A single tryptophan sits on a strand in this binding site on bacterial NADH-quinone oxidoreductase subunit 2, among leucines and near a cysteine-bearing loop. The rest of the site is largely helical, with histidines, tyrosines and phenylalanines on display.

The target sequence is: MSELSSNAKKVIEDHIGRYPSKQAVTLPALHIVQEETGCVSNRAMKEIAEILGLSPAQIHDTMSFYGFFRTEEDPVGKVRVWICRSLPCMLRGGEELLAELCERWGVQPGGTTADGQITLELAECLGACDGAPCMLVNDELSLRVDADEVEKQVRGNG

The starting design is a 63-residue minibinder: GGLQPLRDMLEHARFLKAEGKIYKARAEFFQAAAKARARIKNDPEALAEYYRIYEDFVREFLQ

The binder meets the target with its first two helices. Each mutant is made from the best design so far, the incumbent, and compared with it. All structures and binding changes here are computational predictions, not experimental observations.

Met9Val, in the binder's first helix, is computed to be unfavorable. Methionine lies against the target's Leu27 and Phe68, while valine keeps Leu27 and trades Phe68 for Tyr66. The smaller side chain probably fills this hydrophobic patch less well.

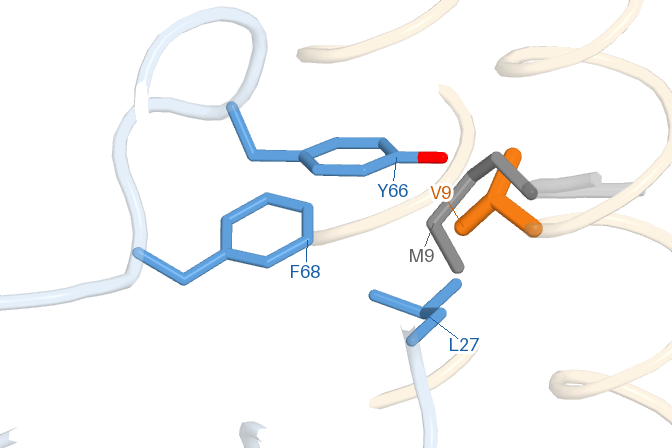
Met9Val, with the old side chain in gray, the new one in orange, and target residues Leu27, Tyr66 and Phe68 in blue. Throughout, dashed lines are the polar contacts of just the one model drawn; the description keeps to bonds found in a majority of the models.

In the second helix, Phe30Arg is also computed to be unfavorable. Phenylalanine rests on the target's Cys125. Arginine keeps that contact, hydrogen-bonds to the cysteine's backbone and reaches Glu124. Nearby, however, binder Arg26 stops packing against target Leu126, and binder Gln31 lets go of target Gly67. These shifts may together outweigh the new bond.

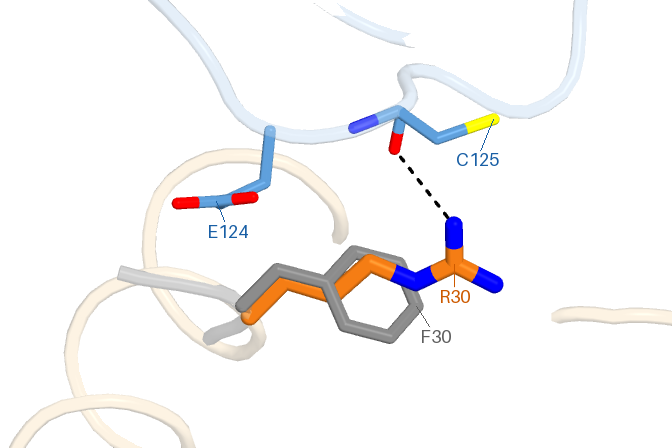
Phe30Arg beside the target's Glu124 and Cys125.

The double mutant Tyr23Met and Arg26Glu is computed to be strongly unfavorable. Methionine preserves the tyrosine's contact with target Leu141, but glutamate finds no steady partner where arginine hydrogen-bonds to the backbone of target Leu126 and Gly127. Binder Gln31 again loses Gly67. Glutamate cannot donate hydrogen bonds to backbone carbonyls, which makes it the likelier cause, though neither replacement is tested alone.

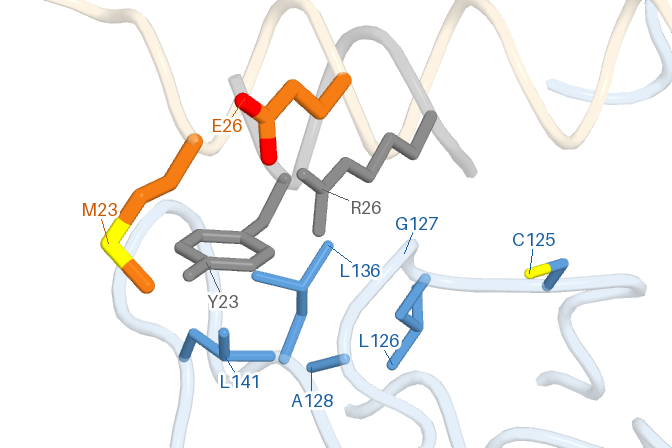
Tyr23Met and Arg26Glu, with target residues including Leu126, Gly127 and Leu141.

Pairing Lys24Phe with Leu62Val gives an unfavorable prediction. Lysine forms salt bridges from the second helix to the target's Glu35 and Asp139, and phenylalanine exchanges them for packing against His31, Trp82 and Leu136. Binder Lys21 loses its own bridge to Asp139. Position 62, in the binder's tail, only grazes target Gly127 with either side chain, so the lost charge pairing is a plausible explanation.

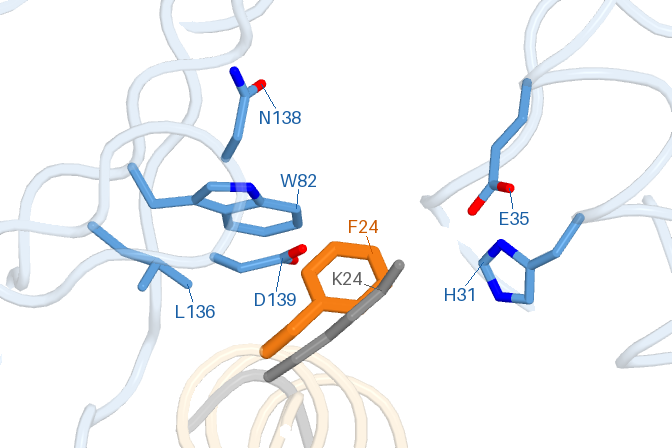
Lys24Phe among the target's His31, Glu35, Trp82, Leu136 and Asp139.

Pro5Ile with Leu62Tyr is computed to be strongly unfavorable. Early in the first helix, isoleucine still touches target Phe65, but the backbone hydrogen bond from position 5 to target Tyr66 disappears, and binder Met9 slips off Phe68. The tyrosine in the tail settles against target Gly127. A less well seated first helix could account for the drop, but either replacement may contribute.

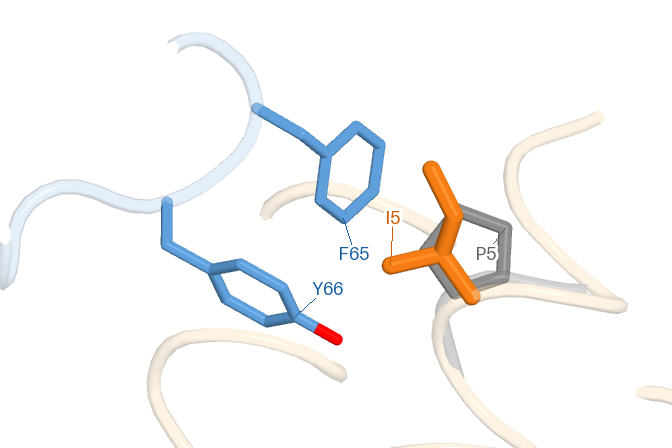
Pro5Ile next to target residues Phe65 and Tyr66.

Phe15Ile is computed to be about neutral, and the starting design remains the incumbent. From the first helix, phenylalanine touches the target's His15, Arg18 and Tyr19, while isoleucine keeps only the latter two. The aromatic ring seems to offer little special advantage on this fairly polar patch.

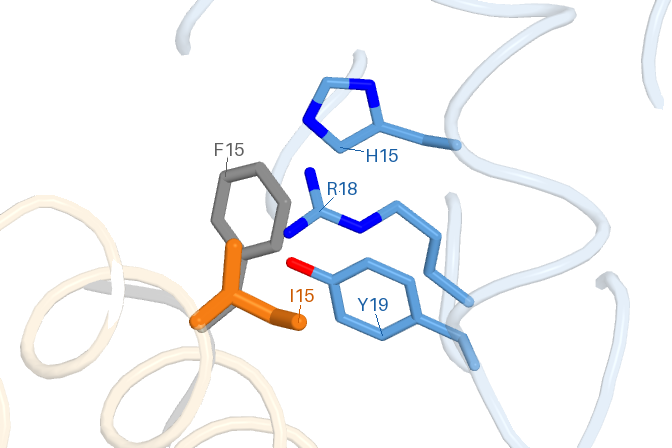
Phe15Ile facing the target's His15, Arg18 and Tyr19.

For Glu28Ile, in the second helix, the computed effect is strongly unfavorable. Both side chains lean on target Phe68, but only glutamate hydrogen-bonds to target His31. A new contact between binder Ala27 and target Trp82 does not make up the difference. The histidine probably needs a polar partner when the binder covers it.

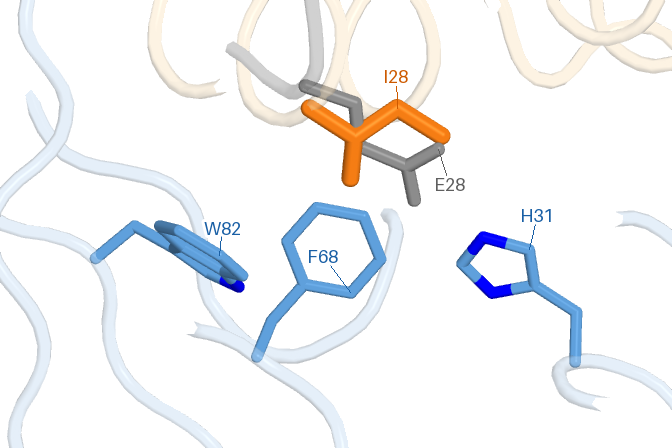
Glu28Ile with target residues His31, Phe68 and Trp82.

Pro5Tyr is computed to be favorable and becomes the incumbent. Tyrosine keeps both the contact with target Phe65 and the backbone hydrogen bond to Tyr66, and adds packing against Thr62 and Tyr66. A broad ring likely covers this aromatic surface better than proline can. Binder Gln31 loses its hold on Gly67 here too, so that link appears dispensable.

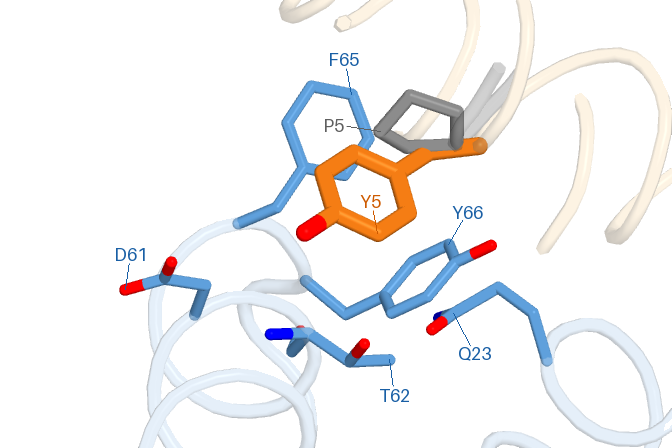
Pro5Tyr amid the target's Gln23, Asp61, Thr62, Phe65 and Tyr66.

Lys24Arg makes little computed difference and is not kept. Arginine reproduces the salt bridge that lysine makes to target Asp139 in this incumbent, but also comes close to the target's positively charged Arg80. Either cation seems to serve, with no evident reward for the larger one.

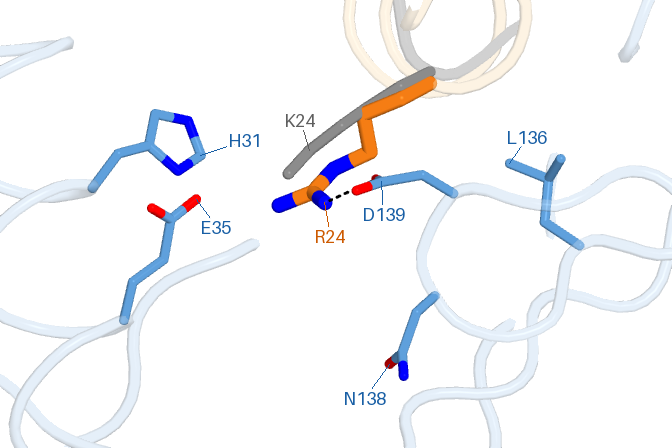
Lys24Arg near target residues His31, Glu35, Leu136, Asn138 and Asp139.

The prediction for Met9Trp is strongly unfavorable. In the incumbent, methionine touches the target's Leu27, Tyr66 and Phe68. Tryptophan retains these and adds His31, while binder Lys24 loses its salt bridge to Asp139 and binder Lys21 gains one to Glu35. The rigid indole may be too bulky for the space, so touching more of the target need not mean fitting it better.

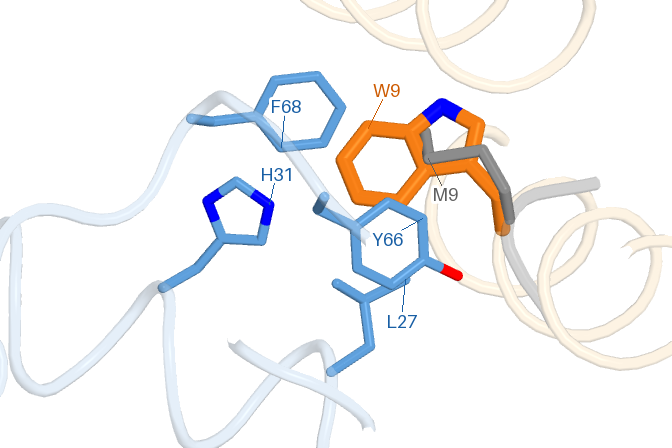
Met9Trp against the target's Leu27, His31, Tyr66 and Phe68.

Phe15Glu is computed to be favorable, and it joins Tyr5 in the incumbent. The phenylalanine by now touches only target Tyr19. Glutamate hydrogen-bonds to both Tyr19 and the target's His15, and also packs against that histidine. Elsewhere, binder Lys35 gains a hydrogen bond to the backbone of target Phe65. The histidine and tyrosine apparently prefer a partner for their polar groups to another hydrophobic neighbor.

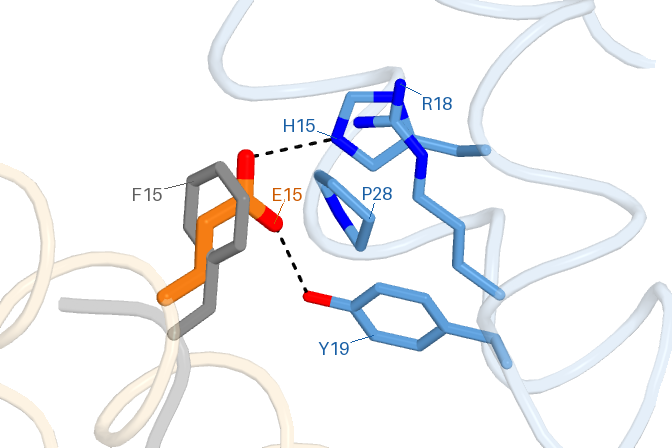
Phe15Glu alongside target residues His15, Arg18, Tyr19 and Pro28.

Together, His12Val and Glu15Thr are computed to be strongly unfavorable. Valine stays on the target's Leu27 and Pro28 but gives up the histidine's contact with His31 and its hydrogen bond to Tyr19. Threonine merely brushes target Arg18 and Tyr19, and the glutamate's hydrogen bonds are gone. Both first-helix side chains seem too short, though their shares of the loss cannot be separated.

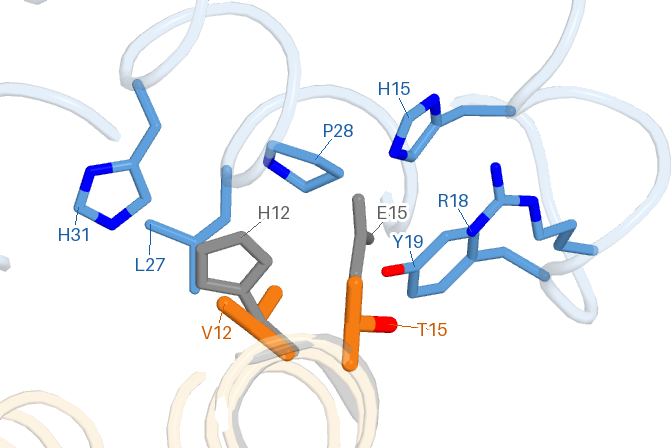
His12Val and Glu15Thr, with the target's His15, Arg18, Tyr19, Leu27, Pro28 and His31.

Phe30Arg, tried on the present incumbent, is computed to be neutral and is not adopted. As before, arginine keeps target Cys125, bonds to its backbone and reaches Glu124. This time no other contacts are lost, and binder Met9 and Tyr23 pick up target Phe68 and Leu126, respectively. The cost of a replacement appears to depend on the design around it.

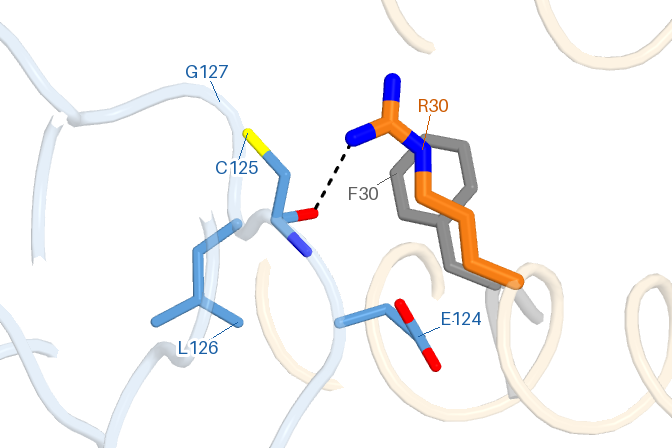
Phe30Arg by the target loop of Glu124, Cys125, Leu126 and Gly127.

With Tyr5Phe, predicted binding is essentially unchanged, so tyrosine stays. Phenylalanine covers the same Thr62, Phe65 and Tyr66 on the target, retains the backbone hydrogen bond and also touches Asp61. This suggests that the benefit at position 5 comes from the ring, with little help from the hydroxyl.

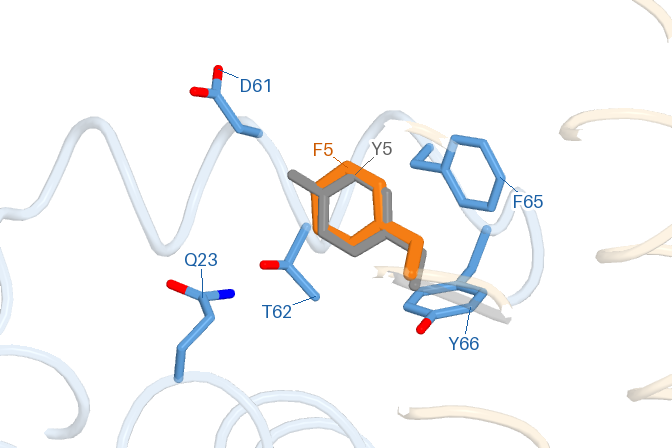
Tyr5Phe with target residues Gln23, Asp61, Thr62, Phe65 and Tyr66.

Met9Ile is likewise computed to be neutral, leaving methionine in place. Isoleucine holds the incumbent's contacts with target Leu27 and Tyr66 and adds Phe68, while binder His12 loses its hydrogen bond to Tyr19. Since isoleucine branches just as valine does, the earlier valine result more likely reflects size than branching.

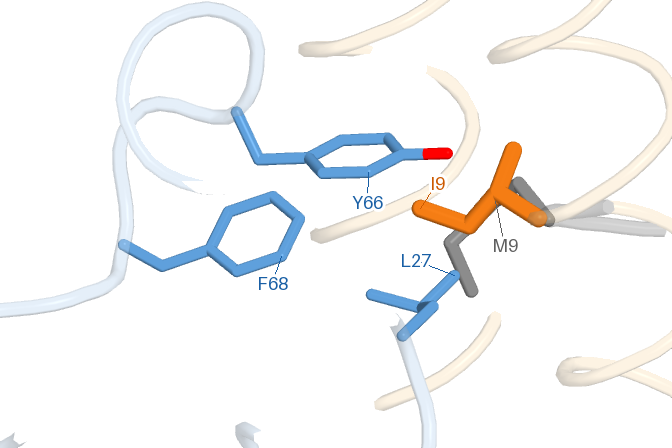
Met9Ile beside the target's Leu27, Tyr66 and Phe68.

The combination of His12Tyr and Ala27Leu is computed to be favorable, and both are carried forward. Tyrosine lies on the target's Leu27, Pro28 and His31 as histidine does, but without the hydrogen bond to Tyr19. On the second helix, alanine hardly reaches the target, whereas leucine nestles against Trp82, Ala123, Leu126 and Leu136. Binder Gln31 gains a hydrogen bond to the backbone of target Leu122, and binder Arg26 loses its bond to Leu126. Filling the hydrophobic hollow by the tryptophan is an appealing explanation, but no mutant isolates it.

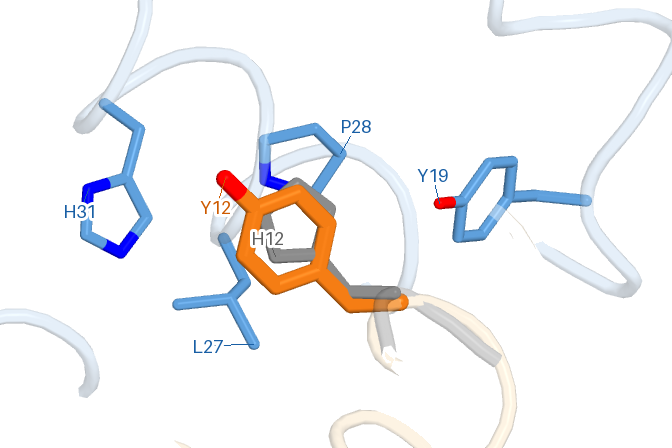
His12Tyr among target residues Tyr19, Leu27, Pro28 and His31.

Met9Leu plus Tyr12Lys is computed to be unfavorable. Leucine keeps target Leu27 and Tyr66 and adds Phe68, and lysine touches the same residues as tyrosine. The only contact lost is the packing of binder Glu28 against target His31, so the contacts do little to explain this result.

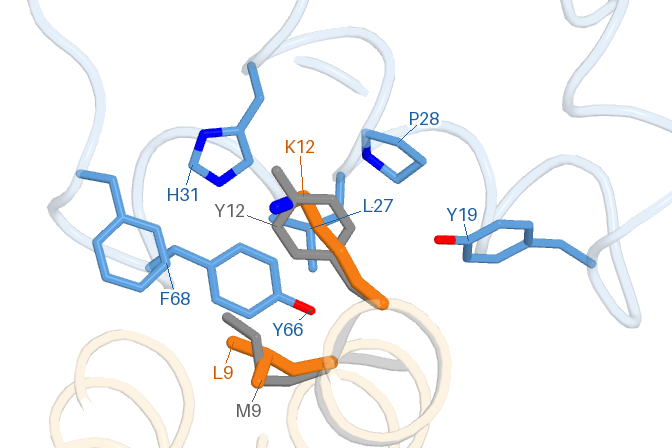
Met9Leu and Tyr12Lys, with the target's Tyr19, Leu27, Pro28, His31, Tyr66 and Phe68.

The best design overall carries Pro5Tyr, His12Tyr, Phe15Glu and Ala27Leu. Its binding is computed to be far more favorable than that of the starting design, and its interface is predicted with confidence.

Its sequence is: GGLQYLRDMLEYARELKAEGKIYKARLEFFQAAAKARARIKNDPEALAEYYRIYEDFVREFLQ

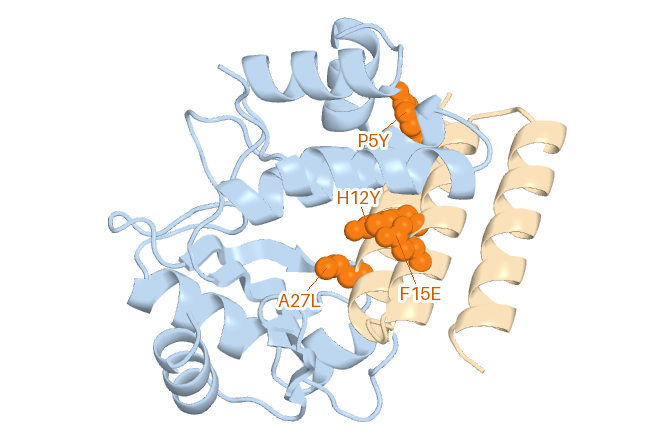
The final complex, with the target in pale blue, the binder in pale orange, and the side chains that differ from the start as orange spheres.

On the binder's first helix, the predictions favor an aromatic ring at position 5, over the target's Phe65 and Tyr66, and a medium-sized hydrophobic residue such as methionine or isoleucine at 9. Histidine or tyrosine suits position 12, although every change there comes paired with another. At 15, they favor a glutamate that can hydrogen-bond to the target's His15 and Tyr19.

On the second helix, they favor glutamate at 28 as a partner for target His31. With less certainty, because the evidence rests on double mutants, they also favor a cation at 24 facing the target's Glu35 and Asp139, arginine at 26 for the backbone around Gly127, and leucine at 27 against Trp82. The things to avoid, by these predictions, are a side chain as small as valine or as large as tryptophan at 9, shortening 12 and 15 together, and giving up the polar partnerships at 24, 26 and 28.